# Reading an antibody interface, one swap at a time

We start with an antibody Fv, a VH domain paired with a VL domain, that has no well-defined place on its target: the model cannot dock it with confidence. The target is a CPBP family intramembrane metalloprotease from Paenibacillus, and the sequence used may be just one domain of it.

Target: MSISSHFLDPPSVHKTQTPIMIVYAVLFSPIFEELICRKLILNQLNKHTNNNISITISALVFSVLHFDLTGFLGYVFLGIVWGYYYKKSNSIFVPILSHFLFNYFIILTQSVKG

Starting design: VH: EVQLVESGGGLVQPGGSLRLSCAASGFTFDNYGMSWVRQAPGKGLEWVSVIYTDGDTKYADSVKGRFTISRHNSKNTLYLQMNSLRAEDTAVYYCARRSIFDGVWGQGTTVTVSS VL: DIVMTQSPSFLSASVGDRVTITCRASQGIGKLLAWYQQKPGKAPKLLIYAASNLQSGVPSRFSGSGSGTEFTLTISSLQPEDFATYYCQQDAFGTTPTFGQGTKLEIK

Predicted starting complex, target first:
């Protein structure tokens, strides 16, 4: 979901929904995504195989679930990073916080540059 | 190469205690869950206990409360502390690395519980 | 606990025969089943993982199939070195791993 403005229709439905949608995407989406991909999927895999395979498969699932072929490798990379630190810290809060800050930073960058 | 070597087996009287060790080499020990599997003379394989990479443990009902699995990741060593031993605990005890993609087992160490 | 039942418990066959061993789980385990071969005085050797995948270094005459509650290990042309006891093991999510009682294969 992108934030945009129109010269011909400045008071649009996008403007009234954008703050709520940004809060949801930045705050709640990372919570659900990490609970599913790390807490649920990675943990169950790790009971049956090593950390590296579990992190990798979880990252592939994370990437596939974004339905974005052009971003596939980027999502795999993020999934590996968040999976690695999930296992290293033994805490779901570490990847949730990191994911939240990443999404927040991305939104800030888009706001500043237009 | 990937190896698991068990030690600490021996003859012990009923009610006694014994501590088994399993030395791991050739792989990143911290990345794997580890298990103990035993086999009584002339009998089949019986899973005994597992310890996962996060330290969580599970035990077979037959050993729960008497056996304790543990690991020391910096020493690449898995342990099984066996207390209140019984004649039915007589078996070869195997150390195994948990993975559904391969099977790495030790050679086994023999525990005999007899008066 | 999930009970694994192997059939038959004892099997006698000739070199060159096609041999089939079955394993039934007391509840669904998906494809989270392994087959092991054990020779006397030796540790078990993994043959098949995830119901149907051949472990590296295992001869291609070994194959596995099945899902859910019914699983089959097949030896397409029995060789003298296949003389062993075979075990299935389940590793289903949320369960403790358990083994079948074993199938002793003798070659006539």
């Amino acid at each position: 979901m992108s934030i945009s403005s129109h010269f011909l229709d400045p008071p649009s439905v996008h403007k009234t929904q954008t703050p709520i949608m940004i809060v949801y995407a930045v705050l709640f989406s990372p919570i659900f995504e990490e609970l599913i991909c790390r807490k649920l999927i990675l943990n169950q895999l790790n009971k049956h195989t090593n950390n590296n395979i579990s992190i990798t498969i979880s990252a592939l699932v994370f990437s596939v679930l974004h339905f974005d072929l052009t971003g596939f490798l980027g999502y795999v990379f993020l999934g590996i990073v968040w999976g690695y630190y999930y296992k290293k810290s033994n805490s779901i809060f570490v990847p949730i916080l990191s994911h939240f800050l990443f999404n927040y930073f991305i939104i800030l960058t888009q706001s500043v540059k237009g | 190469e990937v190896q698991l070597v068990e030690s600490g087996g021996g003859l012990v009287q009923p009610g006694g205690s014994l501590r088994l060790s399993c030395a791991a080499s050739g792989f990143t020990f911290d990345n794997y869950g580890m298990s103990w599997v035993r086999q009584a003379p002339g009998k089949g394989l019986e899973w005994v206990s597992v310890i996962y990479t996060d330290g969580d443990t599970k035990y077979a009902d037959s050993v729960k409360g008497r056996f304790t699995i543990s690991r020391h990741n910096s020493k690449n060593t898995l342990y099984l502390q066996m207390n209140s031993l019984r004649a039915e605990d007589t078996a070869v005890y195997y150390c195994a690395r948990r993975s559904i993609f391969d099977g790495v087992w030790g050679q086994g160490t023999t525990v005999t519980v007899s008066s | 606990d999930i009970v694994m039942t192997q059939s038959p418990s004892f099997l006698s066959a000739s070199v060159g025969d096609r041999v089939t061993i079955t394993c039934r789980a007391s509840q669904g385990i998906g494809k989270l089943l392994a087959w092991y071969q054990q020779k006397p005085g030796k540790a078990p050797k993994l043959l098949i993982y995830a119901a149907s995948n051949l472990q590296s270094g295992v001869p291609s005459r070994f194959s596995g199939s099945g899902s859910g509650t019914e699983f089959t290990l097949t030896i397409s042309s029995l060789q003298p070195e296949d003389f062993a006891t075979y075990y299935c093991q389940q590793d289903a999510f949320g369960t403790t791993p358990t083994f079948g009682q074993g199938t002793k294969l003798e070659i006539k």

All the structures and binding effects here come from prediction, and none from a laboratory experiment. Antibody residues carry a VH or VL label and are numbered sequentially along each chain, without a standard antibody scheme. Unlabelled residues belong to the target. Each trial makes a swap in the best design so far, the incumbent, and is compared with it.

## 1. VH N31H

We begin in CDR-H1, where histidine replaces an asparagine whose contacts, without a reliable pose, are unknown.

Predicted binding is improved, and this design becomes the incumbent. VH H31 packs against N51, and their backbones share a hydrogen bond. Asparagine has the same backbone groups to offer, so the advantage may come from the flat imidazole ring resting on N51 and holding the loop in register.

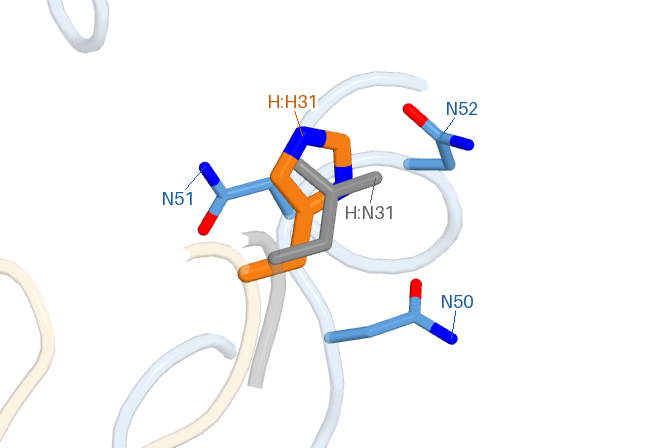
VH N31H near N50, N51 and N52, with the old side chain in gray, the new one in orange and target residues in blue. Each close-up shows one of several predicted models, with close polar atoms joined by dashes; a bond that most other predictions lack is treated as absent in the text.

## 2. VL D91E

In CDR-L3, VL D91 lies against H48 and hydrogen-bonds to it. Glutamate keeps the charge and adds a methylene.

The swap is predicted to be neutral, so the incumbent stays. VL E91 bonds to H48 through its backbone, while the side-chain contacts disappear, as does a hydrogen bond from VH R98 to the backbone of K47. The contacts do not explain why these losses cost so little.

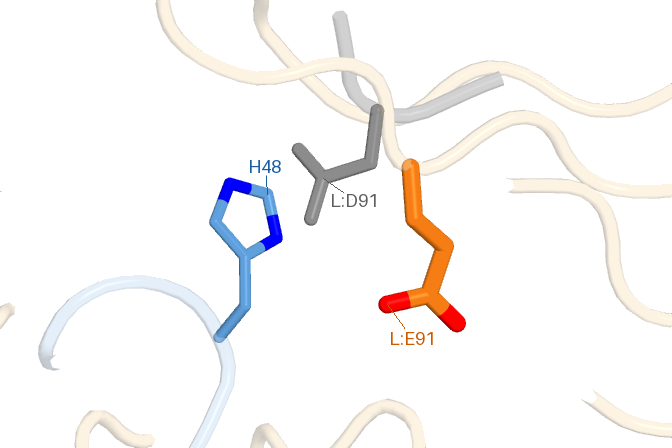
VL D91E beside H48.

## 3. VH F101S

Over in CDR-H3, VH F101 rests on T49 and I53. What happens with a small, polar serine in its place?

The design is predicted to bind far more weakly, and it no longer has a dependable pose. The ring probably covers the nonpolar surfaces of T49 and I53, which serine is too short to do.

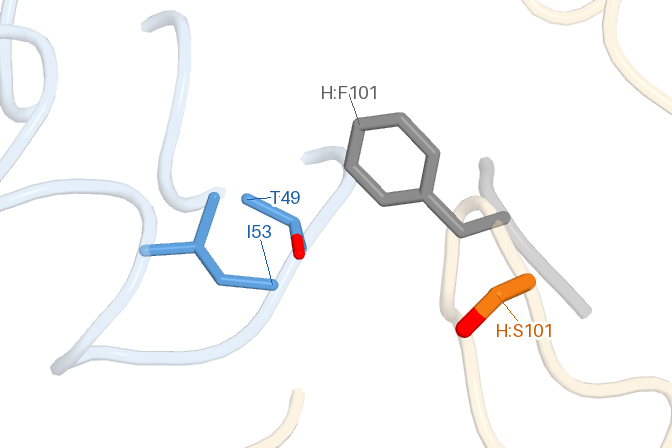
VH F101S with T49 and I53.

## 4. VH D54W

VH D54, in CDR-H2, only grazes N90. Here it becomes tryptophan, the largest side chain.

This is predicted to destabilize the complex severely, leaving the antibody's position uncertain. So slight an original contact cannot explain that. The indole may crowd a polar neighborhood, or the aspartate may help through its charge or by shaping the loop.

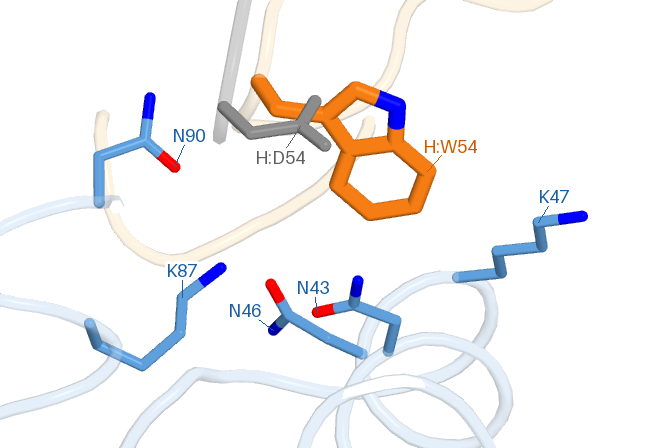
VH D54W among N43, N46, K47, K87 and N90.

## 5. VL G94F

Back in CDR-L3, VL G94 makes no consistent contact with the target. The swap installs a phenylalanine.

It is predicted to stabilize the complex, and we carry it forward alongside VH H31. The new ring packs against L40 and Q44, one helical turn apart. The gain plausibly comes from burying the leucine and the aliphatic part of the glutamine under a wholly nonpolar side chain.

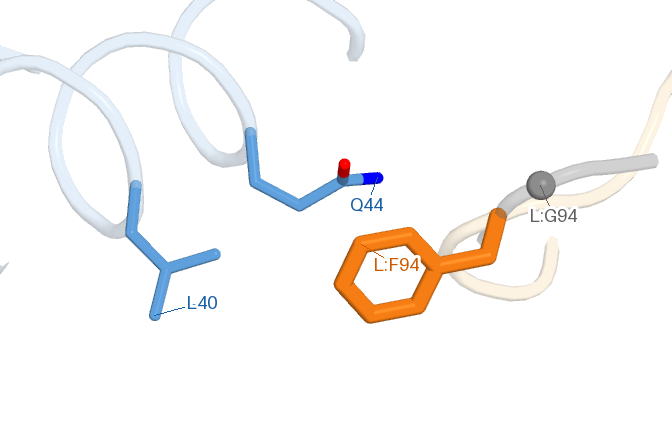
VL G94F with L40 and Q44.

## 6. VH Y32F

VH Y32, in CDR-H1, both packs on N50 and hydrogen-bonds to it. Phenylalanine removes just the hydroxyl.

Predicted binding is reduced. VH F32 still leans on N50, but the hydrogen bond is gone. With so small a chemical change, that bond is the likely cause: an asparagine amide is well served by a polar partner.

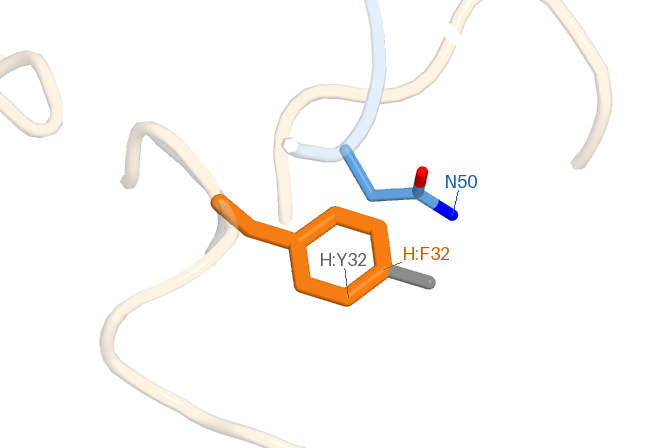
VH Y32F next to N50.

## 7. VL F94T

Now the ring that VL F94 lays across L40 and Q44 gives way to a short, branched threonine.

The variant is predicted to bind more weakly than the incumbent. Like glycine before it, VL T94 finds no lasting contact. Presumably its methyl group cannot span the distance to the helix.

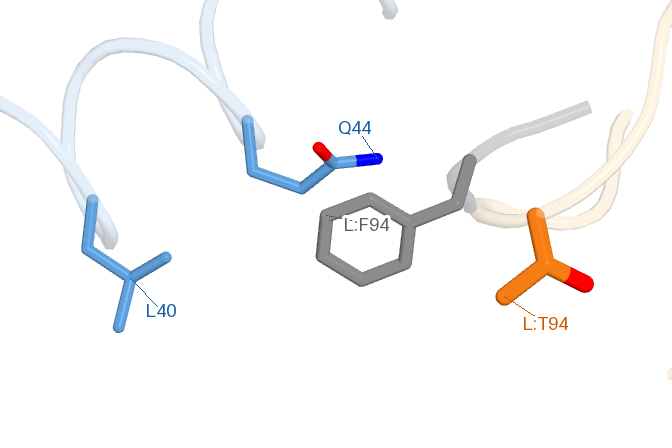
VL F94T facing L40 and Q44.

## 8. VH Y32M

We return to VH Y32, with its packing and hydrogen bond at N50, and try flexible methionine.

The swap is predicted to be deleterious. VH M32 keeps the packing and loses the bond, just as phenylalanine does. Two differently shaped side chains now suggest that touching N50 is only part of the job.

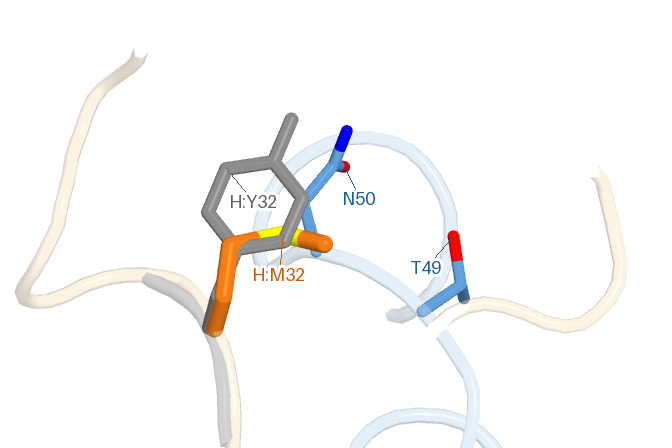
VH Y32M near T49 and N50.

## 9. VL F93S

VL F93, in CDR-L3, sits against Q44 and H48. This trial trims it to serine.

The change is predicted to impair binding. VL S93 still touches H48 and gains a hydrogen bond to it through its own backbone, but it no longer reaches Q44. The effects spread: VL D91 loses a hydrogen bond to H48, VL F94 comes off Q44, and VH K58 moves close to the similarly charged K47. The original ring seems to brace its neighbors as well as make its own contacts.

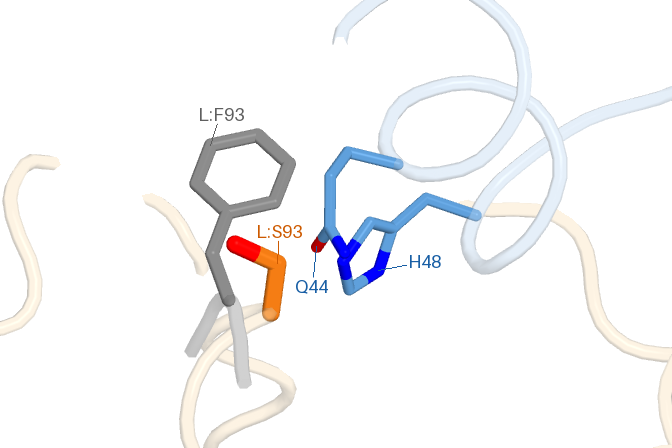
VL F93S with Q44 and H48.

## 10. VH Y52I

In CDR-H2, VH Y52 packs against K47. Isoleucine offers a branched hydrocarbon in place of the aromatic ring.

Predicted binding is sharply reduced, and the model cannot settle on a pose. An aromatic face can support lysine's long chain and interact with its positive charge. Isoleucine probably lacks the shape for the first role, and it has no ring for the second.

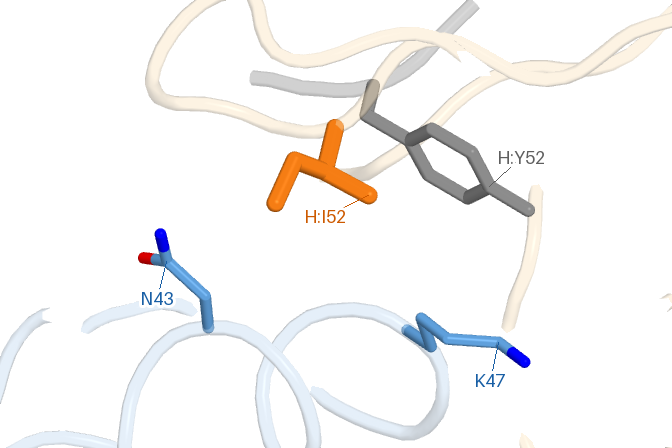
VH Y52I near N43 and K47.

## 11. VH Y52R

The same tyrosine, lying against K47, now becomes arginine, which is long and has a flat tip.

This swap is predicted to be strongly deleterious, again with no trustworthy placement. Repulsion from K47 could contribute, but uncharged isoleucine fares badly too, so the missing ring is the simpler shared explanation.

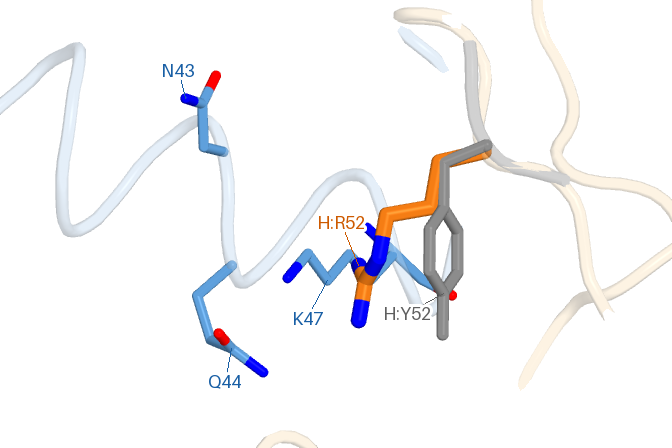
VH Y52R laid onto the earlier design's pose, with N43, Q44 and K47.

## 12. VL F94Y

VL F94 covers L40 and Q44. Tyrosine keeps that ring and adds a hydroxyl at its tip.

The swap is predicted to destabilize the complex. VL Y94 holds no stable contact with the target, although VL F93 gains a hydrogen bond from its backbone to Q44. The hydroxyl may be too bulky or too polar to sit by L40, displacing the whole ring.

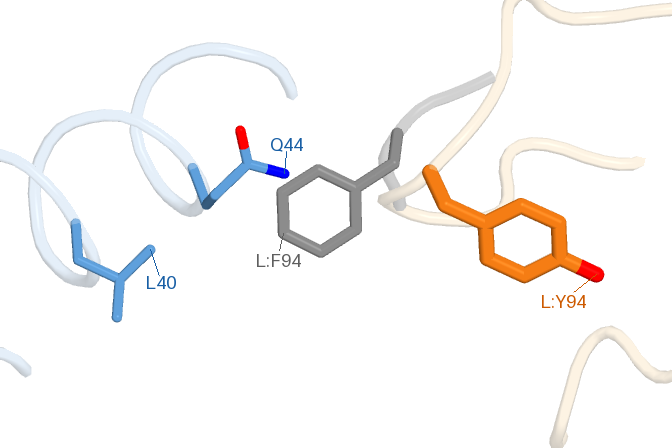
VL F94Y alongside L40 and Q44.

## 13. VH Y52E

Next we replace the packing of VH Y52 on K47 with glutamate, whose charge is opposite to the lysine's.

The result is predicted to bind much more weakly, and the pose becomes unreliable. A salt bridge is possible on paper, but we have no evidence of one. Aliphatic, positive and negative replacements all fall far short, which points to the tyrosine's shape and aromatic surface.

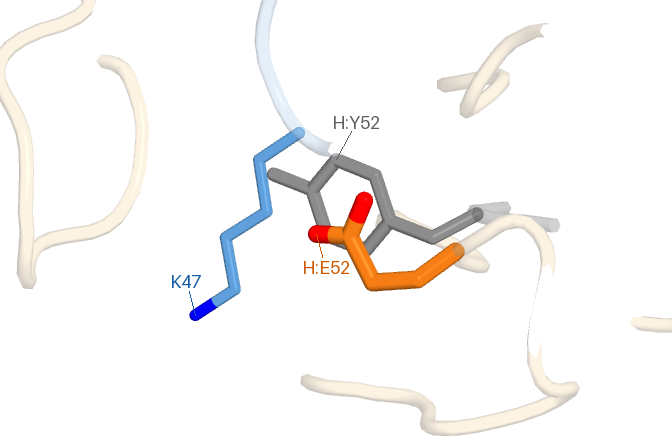
VH Y52E beside K47.

## 14. VH F101T

VH F101, the ring on T49 and I53, is exchanged for threonine.

Predicted binding is reduced, and VH T101 has no persistent contact with the target. As with serine, the side chain is probably too small for this patch. The drop is milder than serine's, but the incumbents differ, so we cannot simply credit the extra methyl group.

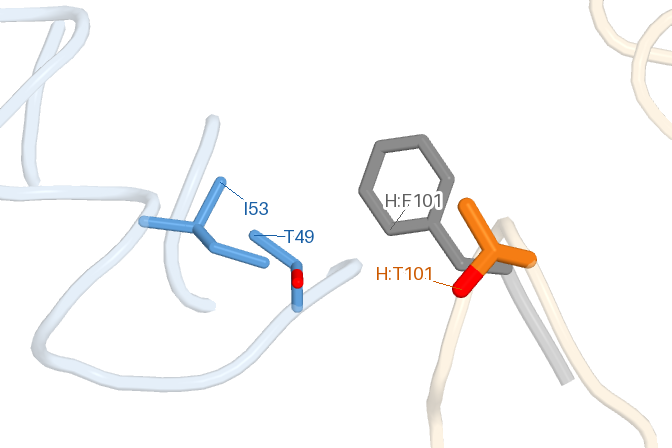
VH F101T opposite T49 and I53.

## 15. VL F93Y

VL F93 packs on both Q44 and H48. Here it gains a hydroxyl.

This is predicted to impair binding greatly. VL Y93 keeps H48 but loses Q44, and VL D91 stops packing on H48. Serine also gives up Q44 and disturbs VL D91, so a precise fit seems to matter. The contacts alone do not account for the size of this drop.

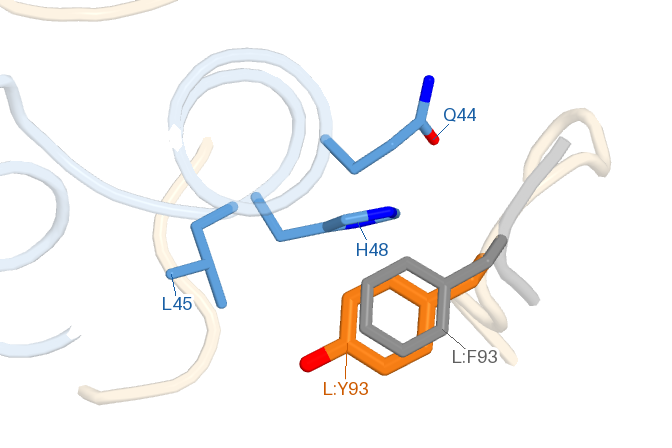
VL F93Y with Q44, L45 and H48.

## 16. VL D91S

In the present incumbent, VL D91 packs on H48 and hydrogen-bonds to it through both backbone and side chain. Serine shortens the residue and removes its charge.

The design is predicted to bind more weakly, with only the backbone bond surviving at this position. Glutamate is left with that same contact in trial 2 at no evident cost, so the negative charge itself may matter, though the two trials start from different incumbents.

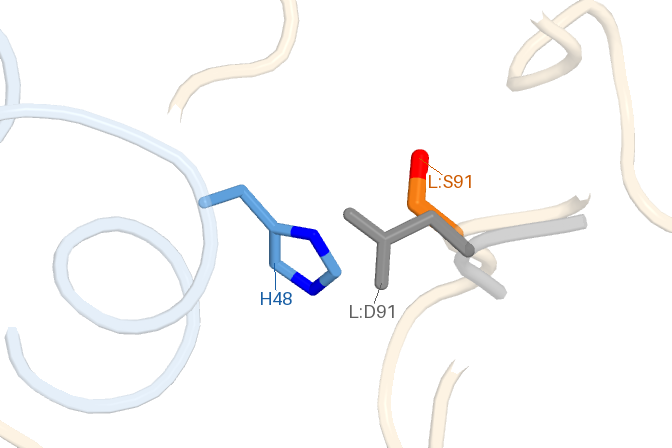
VL D91S next to H48.

## 17. VH S99D

In CDR-H3, VH S99 just brushes H48 and T49. The swap puts aspartate there.

It is predicted to be beneficial, and this design takes over as the incumbent. VH D99 forms a hydrogen bond with T49. The carboxylate reaches farther than serine's hydroxyl and is a strong acceptor, which likely turns a glancing contact into a useful one.

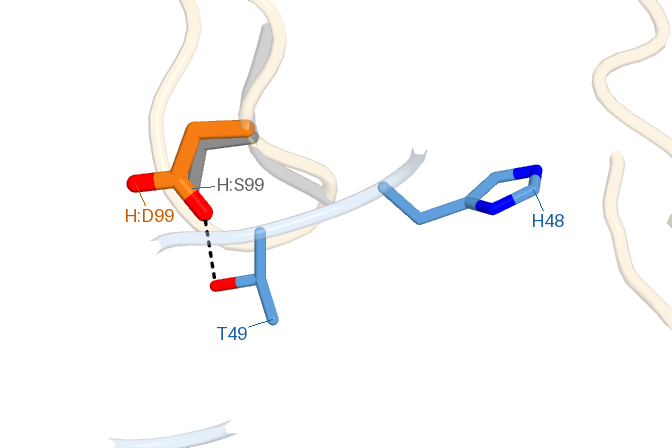
VH S99D near H48 and T49.

## What the predictions favor

The best design overall is VH N31H + VH S99D + VL G94F. It is predicted to bind far more tightly than the starting design, although confidence in its interface is only moderate.

Final design: VH: EVQLVESGGGLVQPGGSLRLSCAASGFTFDHYGMSWVRQAPGKGLEWVSVIYTDGDTKYADSVKGRFTISRHNSKNTLYLQMNSLRAEDTAVYYCARRDIFDGVWGQGTTVTVSS VL: DIVMTQSPSFLSASVGDRVTITCRASQGIGKLLAWYQQKPGKAPKLLIYAASNLQSGVPSRFSGSGSGTEFTLTISSLQPEDFATYYCQQDAFFTTPTFGQGTKLEIK

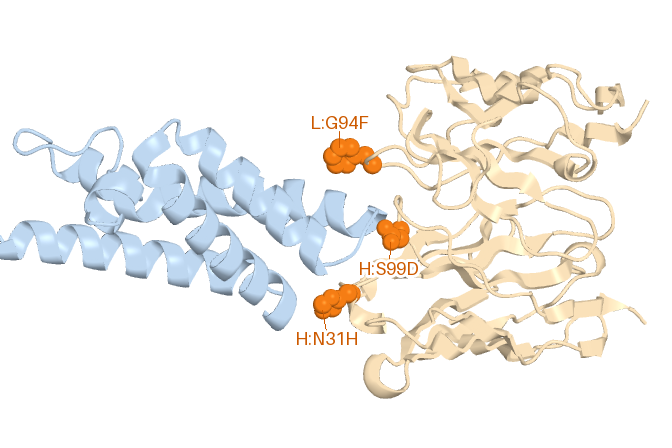
The whole final complex, with the target in pale blue, the antibody in pale orange and side chains that differ from the start as orange spheres.

The modelled site runs along the helix from L40 to H48, through the T49–N50 loop and into the next helix. Here the predictions favor aromatic rings: phenylalanine at VL 94 for L40 and Q44, at VL 93 for Q44 and H48, and at VH 101 for T49 and I53, with tyrosine at VH 52 against K47 and histidine at VH 31 against N51.

Around those rings they favor well-placed polar partners: the VH Y32 hydroxyl for N50, aspartate at VH 99 for T49, and an acidic residue at VL 91 by H48. Further hydrogen bonds join VH T53 to N46 and K87, VH R98 to the K47 backbone, and the VH I100 backbone to that of H48, though no trial varies these antibody positions.

The predictions argue against small polar residues at the phenylalanine positions, nonaromatic ones at VH 52, and tryptophan at VH 54. Above all, treat phenylalanine and tyrosine as different residues: the models favor keeping the hydroxyl at VH 32 and leaving it off at VL 93 and VL 94.